The starting design is a 125-residue nanobody directed at the regulatory protein RecX from Duncaniella, of which the sequence here may be a single domain. All the structures and binding outcomes that follow are computed, not measured. Numbering is sequential along each chain and follows no antibody scheme.

Target sequence: MRKLEELNFVDDFRYARAYAHDKLEYSGWGRNKIIQGLWAKRLSRAAIEQSLSEIEDEQYFDIARRVIKAKIRQSKEGVSTFDSRMKILRFAMQRGFEARIASSLLKDIIREMDDTDTDDETWDEQ

Starting design: QVQLVESGGGVVQPGRSLRLSCAASGSFIVRFNMGWYRQAPGKQRELVASIIWANGSTNYADSVKGRFTISRDNSKNTMYLQMNSLKPEDTAVYYCYAEGYVLDSSGNIVNEDYWGQGTQVTVSS

Predicted starting complex, target first:
């Protein structure tokens, strides 16, 4: 079965762009999860790559930070123990945020909660 | 599994040029950020140049601006570093670097970094 794909490949790039924007902005998905969705829909590598290149770093980090902060607020234990911090990190990674980014943002958020003193609880020490 | 293979290193006199190549093979679902790092004896590895694969946006270390040019060839899945006006302080092992998204053994998309083996560039009189 042959579809009229040549009439629709501009639509595939537009679809990938809209999908990536909507999932990031309104569903709070990270790039791992966005790529998984687009790849499962059989979009071309080029369309996926272009859609991701259009996400600005500042927007991406801001949304990741908001998702992490929201999970902390919903958590009874917050970030008080190593185990609670690992639960937050796993949540962010399940939402598709890269492990290094989620880890770095969580560390920054914990430091902000401690208001600039040196008495922070780092999960790396456990 | 992604593999990076560098070529083009060697020994040259100051003021001469070299072109490094990095061929990428393997199973990237998405290529994201690629580039070149270098490490001189007794120093830390430093970024030389990088490129965002999809849109071609580049970044250069201040020490190489105007002398080095990063480029890519999508048809060959290959990245290049054109190094002009080479100086003794450019002597280092040069590493190809790639960041992208691959399938892990469970079929999940994950972000991964890859490094080449390094190629020696020596600039001496």
């Amino acid at each position: 079965m042959r579809k009229l794909e040549e009439l629709n490949f501009v639509d595939d790039f537009r679809y990938a762009r809209a999908y990536a924007h909507d999932k990031l902005e309104y569903s709070g998905w990270g790039r791992n999860k966005i790529i998984q969705g687009l790849w499962a829909k059989r979009l071309s590598r080029a369309a996926i790559e272009q859609s991701l290149s259009e996400i600005e770093d500042e927007q991406y980090f801001d949304i990741a930070r908001r998702v992490i902060k929201a999970k902390i607020r919903q958590s009874k234990e917050g970030v008080s123990t190593f185990d609670s911090r690992m639960k937050i990190l796993r949540f962010a990674m399940q939402r598709g945020f890269e492990a290094r980014i989620a880890s770095s943002l969580l560390k920054d958020i914990i430091r902000e909660m401690d208001d600039t003193d040196t008495d922070d609880e780092t999960w790396d020490e456990q | 599994q992604v593999q990076l293979v560098e070529s083009g290193g060697g020994v040259v006199q100051p003021g001469r040029s070299l072109r490094l190549s990095c061929a990428a093979s393997g199973s990237f679902i998405v290529r994201f950020n690629m580039g070149w790092y270098r490490q001189a004896p007794g120093k830390q590895r430093e970024l030389v140049a990088s490129i965002i694969w999809a849109n071609g946006s580049t970044n250069y270390a201040d020490s190489v601006k105007g002398r080095f040019t990063i480029s890519r060839d999508n048809s060959k899945n290959t990245m290049y570093l054109q190094m002009n006006s080479l100086k003794p302080e450019d002597t280092a092992v040069y590493y190809c670097y790639a960041e992208g998204y691959v399938l892990d053994s469970s079929g999940n998309i994950v972000n991964e970094d890859y490094w080449g083996q390094g190629t020696q560039v020596t600039v001496s009189s």

The nanobody sits on a largely helical surface. In CDR1, its I29 lies against target W39, V30 against I35, I48 and E49, and F32 against target R31, while the binder's own R31 forms a salt bridge with E49. A54 of CDR2 also touches E49. In CDR3, Y101 and I109 cover target N32 and I35, and E99 and N111 make polar contacts with target R100.

Each candidate is a change to the binder, built on and compared with the incumbent, the best design so far.

## Candidate 1: I109A

Shortening I109 in CDR3 to alanine is predicted to diminish binding greatly. The isoleucine rests on target N32, I35 and Q36, and its backbone hydrogen-bonds to Q36. With alanine, the model finds no reliable placement for the binder, which suggests that a methyl group cannot cover this stretch of helix.

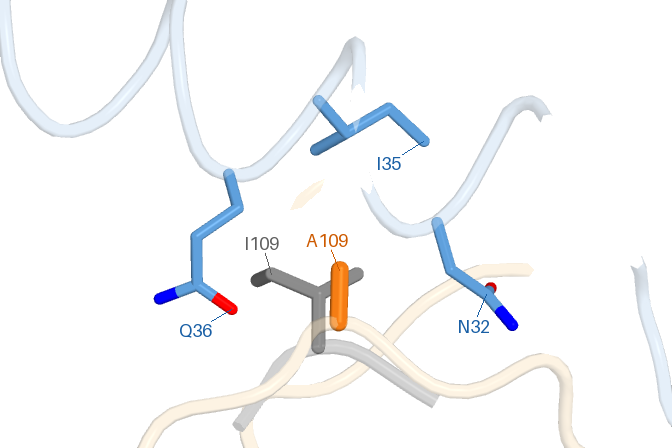
I109A overlaid on the earlier pose near target N32, I35 and Q36, with the old side chain gray, the new one orange and target residues blue. The close-ups each come from a single predicted structure, whose polar contacts are dashed; the text goes by what most predictions agree on, which may be fewer bonds.

## Candidate 2: N111T

With threonine replacing N111 in CDR3, the design underperforms badly in silico. Asparagine lies against target E98 and hydrogen-bonds to target R100, whereas the variant has no dependable pose. Threonine is also polar, but its shorter reach and branching near the backbone may be a poor fit here.

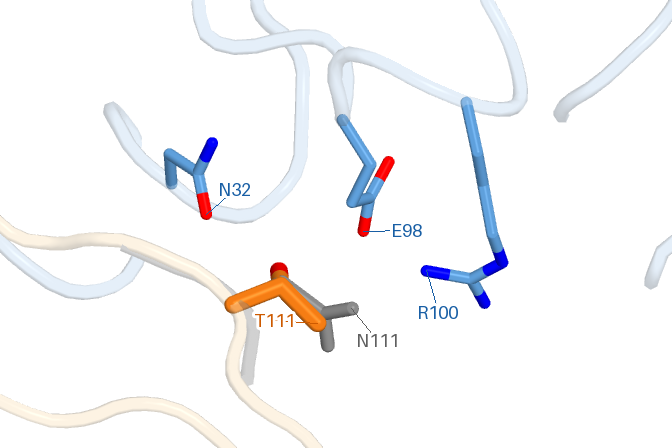
N111T overlaid on the earlier pose, with target N32, E98 and R100.

## Candidate 3: N111V

Valine at the same position is also far inferior by the score. It cannot offer the side-chain hydrogen bond that asparagine makes with target R100, and the docking is again uncertain. Since polar threonine fares as poorly, the site probably prefers asparagine's particular shape and amide group.

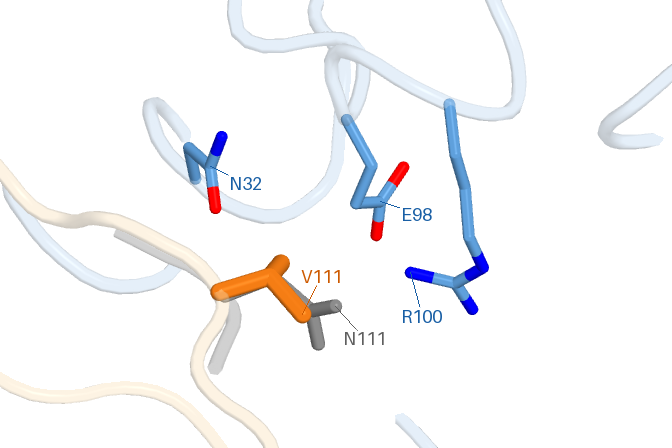
N111V overlaid on the earlier pose, with target N32, E98 and R100.

## Candidate 4: R31V

Changing the binder's R31, in CDR1, to valine makes the modelled interaction much weaker. Although close to the similarly charged target R45, the arginine engages target E49 through packing, a salt bridge and a backbone hydrogen bond. Valine removes both length and charge and yields no trustworthy pose, so this candidate cannot show which loss matters.

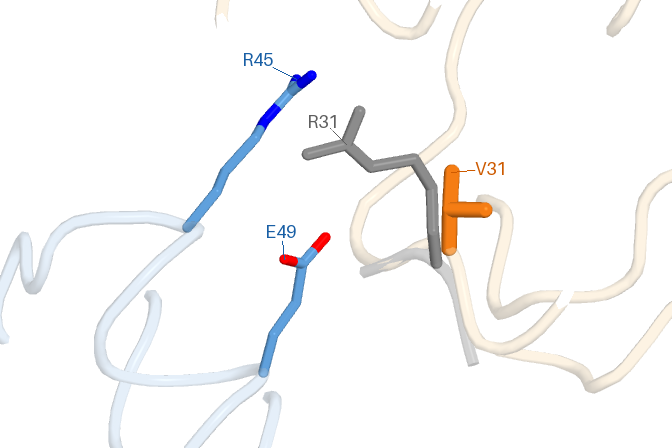
R31V with target R45 and E49.

## Candidate 5: R31N

Asparagine in place of binder R31 underperforms in silico. The backbone hydrogen bond to target E49 survives, but the salt bridge and packing there disappear, and binder F32 loses contact with target R31. Asparagine is probably too short to lie along E49 as arginine does.

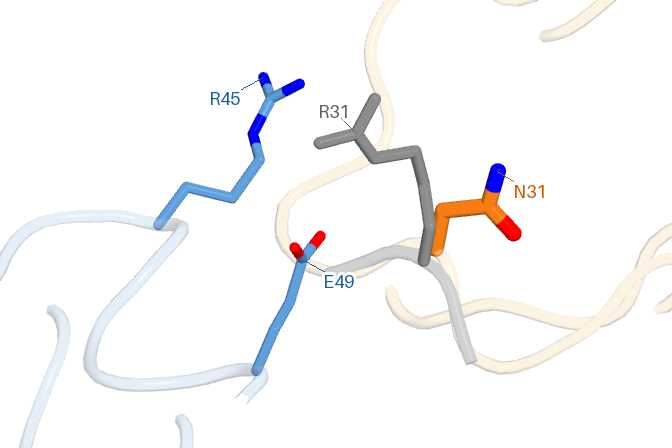
R31N with target R45 and E49.

## Candidate 6: A54G

Replacing A54 in CDR2 with glycine is predicted to boost binding. Where alanine presses on target E49, glycine only grazes E49, Q50 and S53. In exchange, binder F32 and Y101 reach target L52, and binder I52 meets target S53. Removing the methyl group, or freeing the backbone, may let the loops settle closer to the helix. This candidate becomes the incumbent, and A54G is carried forward.

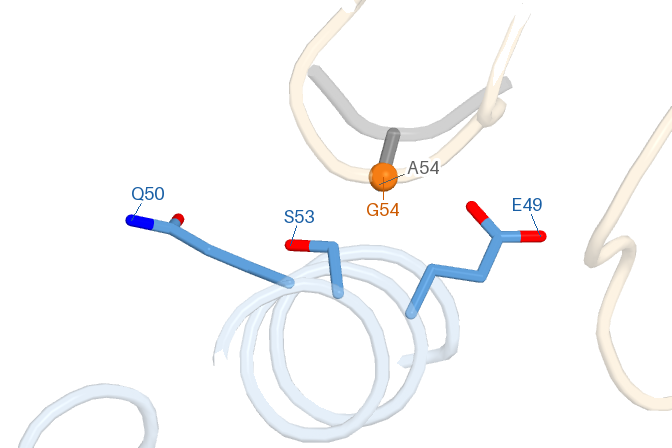
A54G with target E49, Q50 and S53.

## Candidate 7: R31Y

Tyrosine at binder position 31 leaves the design far less likely to bind, by the model. No convincing pose replaces the one in which arginine pairs with target E49. Tyrosine is large, but its rigid ring may be unable to follow the path of a flexible chain.

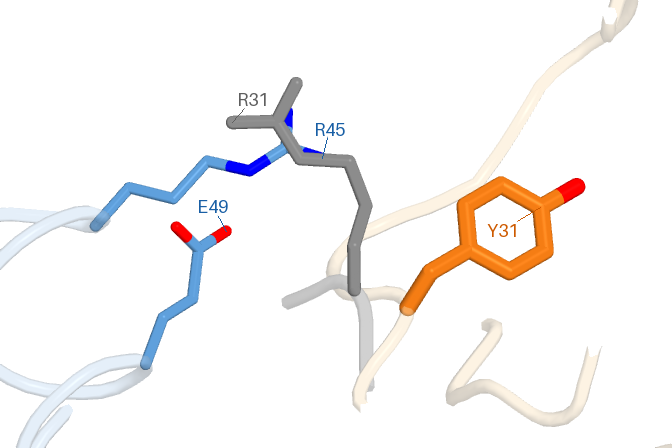
R31Y with target R45 and E49.

## Candidate 8: I109L

Exchanging I109 for its isomer leucine is far inferior by the score. Leucine keeps the packing on target I35 and the backbone hydrogen bond to Q36, but lies against W39 instead of N32 and Q36. The binder shifts, so that its R31 no longer packs on target E49 and its Y101 lets go of target R31. Together with the alanine result, this implies that the site needs isoleucine's shape as well as its bulk.

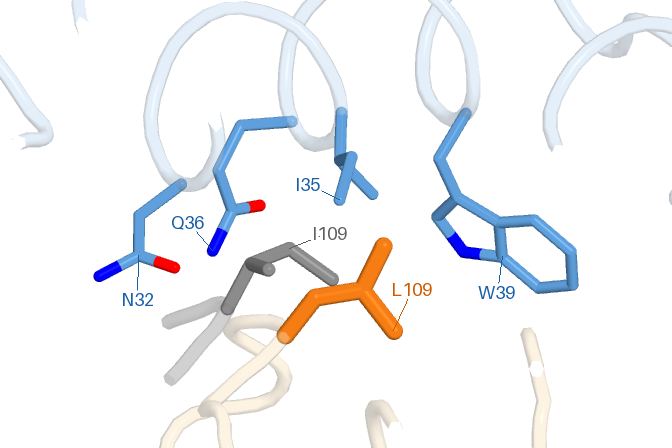
I109L with target N32, I35, Q36 and W39.

## Candidate 9: V30F

The modelled interaction gets much weaker when V30 in CDR1 becomes phenylalanine. Valine fits among target I35, I48 and E49, and the variant cannot be docked with confidence. A ring would suit the two isoleucines chemically, so the likely difficulty is lack of room.

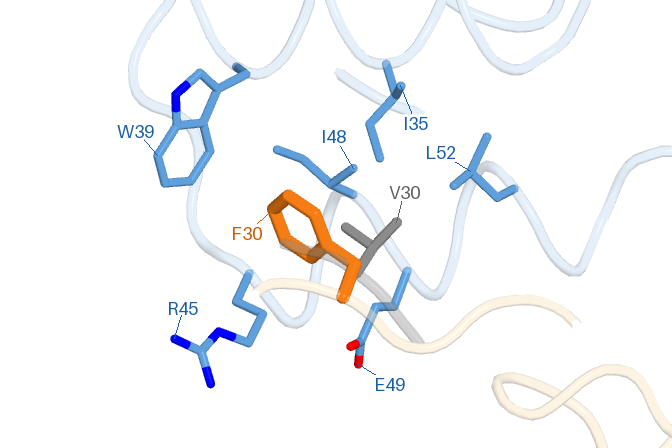
V30F with target I35, W39, R45, I48, E49 and L52.

## Candidate 10: F28G

Glycine in place of F28 in CDR1 is predicted to diminish binding sharply. The phenylalanine's contact is a backbone hydrogen bond to target R45, which glycine could also make, yet no reliable pose emerges. The contacts do not explain this, though the ring may help hold CDR1 in shape.

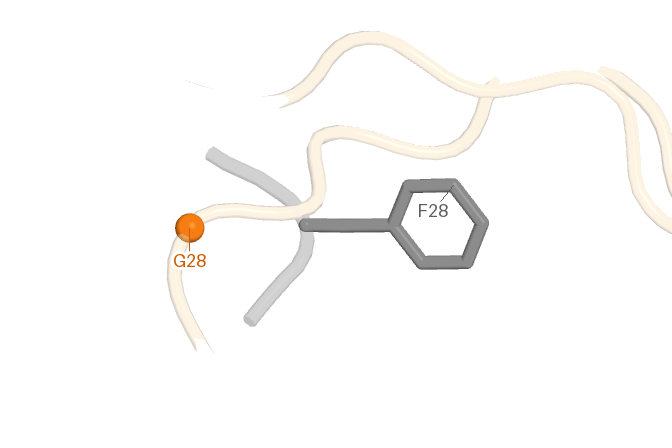
F28G overlaid on the earlier pose, with no target residue near enough to draw.

## Candidate 11: I29Y

Enlarging I29 in CDR1 to tyrosine underperforms by a wide margin in silico. Tyrosine retains the packing on target W39 and a backbone hydrogen bond to R45, and it adds contact with I35. However, the pose moves: binder R31 loses its salt bridge and packing with E49, and Y101 loses its hydrogen bond to target R31. The local gain appears to cost the fit elsewhere.

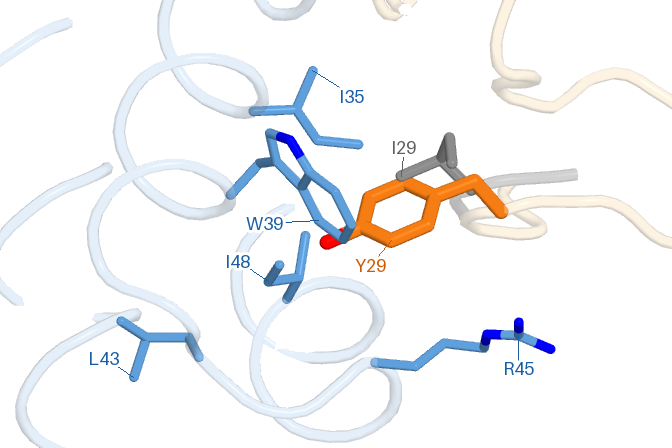
I29Y with target I35, W39, L43, R45 and I48.

## Candidate 12: G100L

Leucine in place of G100 in CDR3 outperforms the incumbent in silico. Neither residue touches the target consistently. Elsewhere, binder F28 and V30 gain packing on target R45, while N111 loses a backbone hydrogen bond to target N32. The effect is presumably indirect, perhaps because leucine restrains CDR3 or supports neighbouring binder residues. The new incumbent carries A54G+G100L.

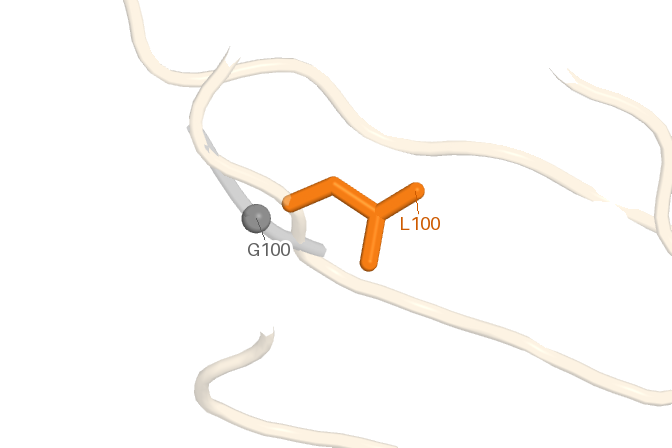
G100L, with no target residue near enough to draw.

## Candidate 13: V30W

With tryptophan at position 30, the design is much less likely to bind, by the model. Valine now contacts target I35, R45, I48 and E49, and its replacement leaves the binder's placement unresolved. As with phenylalanine, the ring probably overfills the space.

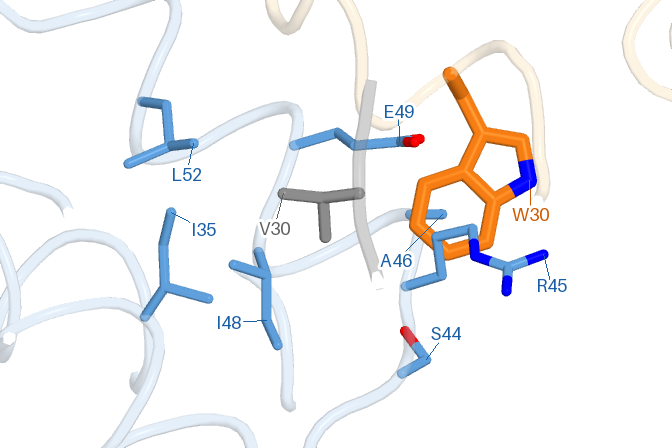
V30W overlaid on the earlier pose, with target I35, S44, R45, A46, I48, E49 and L52.

## Candidate 14: D113T

Changing D113 in CDR3 to threonine leaves predicted binding about the same. Both residues only brush target R100. Aspartate could attract an arginine, but it seems too peripheral here for its charge to matter much. The change is not kept.

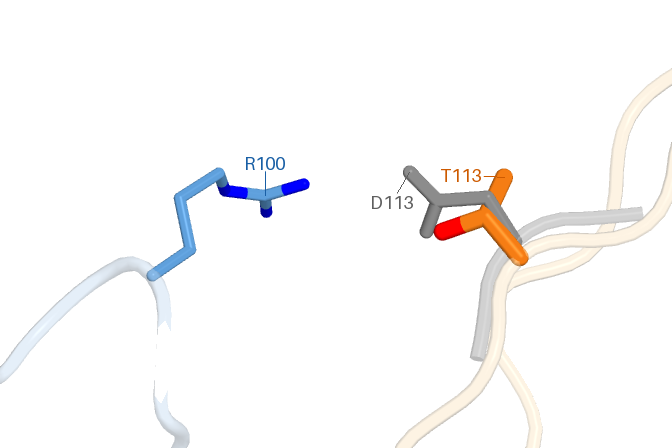
D113T with target R100.

## Candidate 15: F32G

Reducing F32 in CDR1 to glycine makes the modelled interaction far weaker. The ring lies against target R31 and L52, and without it the model settles on no clear pose. An aromatic face suits both arginine and leucine, so glycine likely leaves a gap, and it may also loosen the loop.

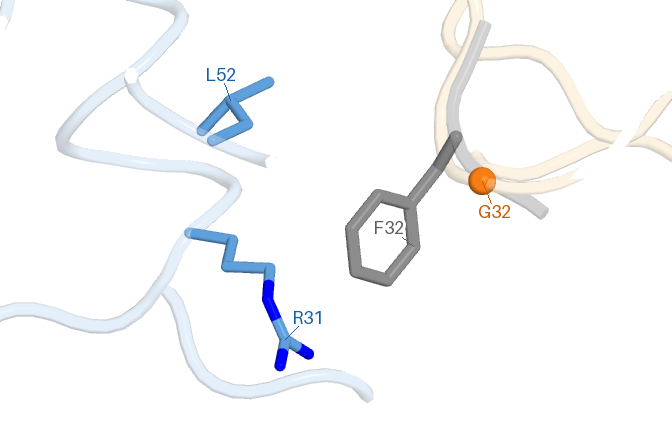
F32G with target R31 and L52.

## Candidate 16: R31M

Methionine at binder position 31 is roughly level with the incumbent by the score. It keeps the backbone hydrogen bond to target E49 but loses the salt bridge and packing, and it puts no positive charge near target R45. That arginine now hydrogen-bonds to binder N77 instead of the F28 and I29 backbone, and V30 loses contact with target I35.

The salt bridge therefore appears dispensable in this design. Unlike valine, asparagine and tyrosine, methionine shares arginine's long, flexible, unbranched chain, which may be what the position needs. The incumbent retains R31.

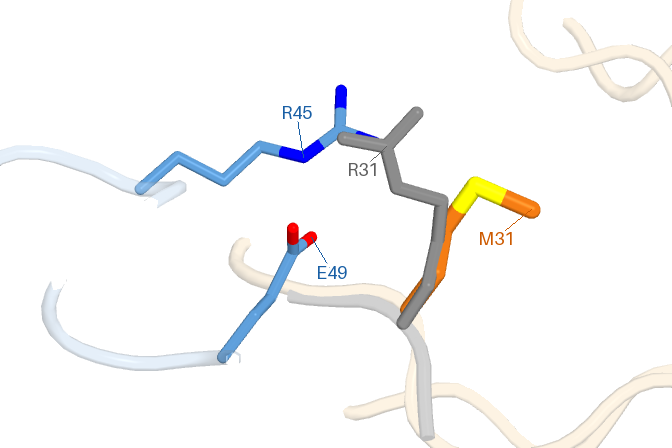
R31M with target R45 and E49.

## Candidate 17: R31Y

Tried again, now on the A54G+G100L design, R31Y is far inferior by the score. Arginine's contacts with target E49 once more give way to an uncertain pose. The repeat supports the inference that a rigid ring fits poorly here, with or without G100L.

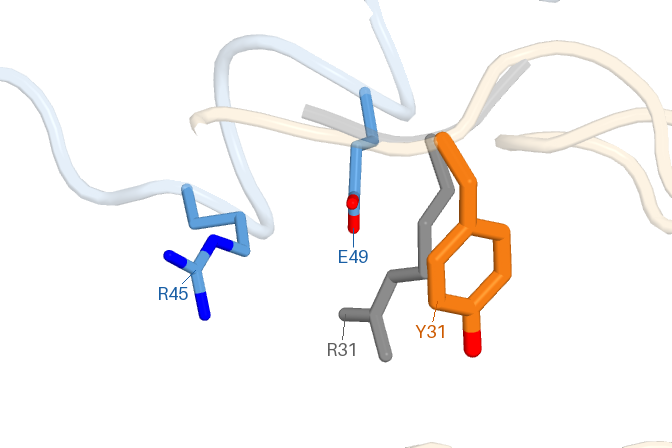
R31Y overlaid on the earlier pose, with target R45 and E49.

## Candidate 18: V30A

Trimming V30 to alanine leaves the modelled interaction essentially unchanged. Valine's packing on target I35, R45, I48 and E49 gives way to glancing contact with R45, I48, E49 and L52, and binder Y101 stops packing on target E98. Given the two aromatic variants, this site seems to tolerate underfilling far better than overfilling. Valine stays.

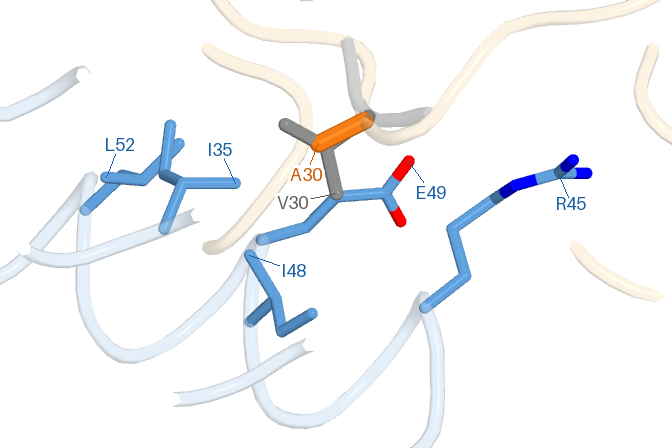
V30A with target I35, R45, I48, E49 and L52.

## The resulting design

The best design overall is A54G+G100L. It is far superior to the start by the score, and its interface is predicted with confidence.

Final sequence: QVQLVESGGGVVQPGRSLRLSCAASGSFIVRFNMGWYRQAPGKQRELVASIIWGNGSTNYADSVKGRFTISRDNSKNTMYLQMNSLKPEDTAVYYCYAELYVLDSSGNIVNEDYWGQGTQVTVSS

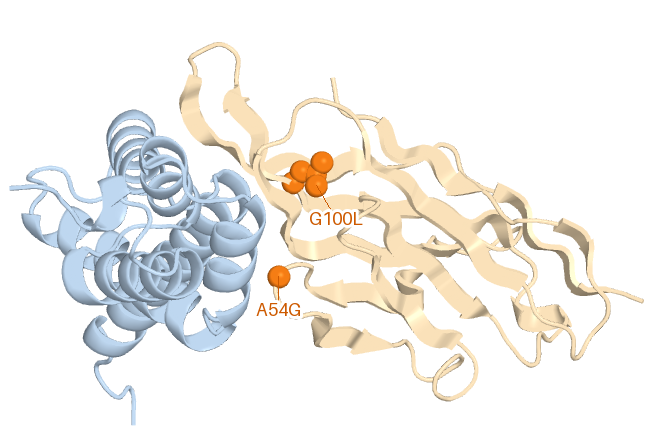
The final complex, with the target pale blue, the binder pale orange and the side chains that differ from the start as orange spheres.

## What this target wants from a binder

In CDR1, the predictions favor keeping F28 beside target R45, I29 on W39, and the ring of F32 on target R31 and L52. Position 30 suits a small nonpolar residue, valine or alanine. Binder position 31, facing E49, suits a long, flexible one, arginine or methionine.

In CDR3, they favor isoleucine at 109 against target N32, I35 and Q36, and asparagine at 111 beside E98. Binder Y101 hydrogen-bonds to target R31 and E98, and E99 forms a salt bridge with target R100, but neither is varied, so their importance is inferred from contacts alone. Position 113 tolerates the loss of its charge.

The predicted gains come from positions with little or no direct contact: glycine at 54, with nearby binder I52 and N55 resting on target S53, and leucine at binder position 100. The model disfavors aromatic rings at 29, 30 and 31, glycine at 28 or 32, short side chains at 31, and even modest changes of shape at 109 and 111.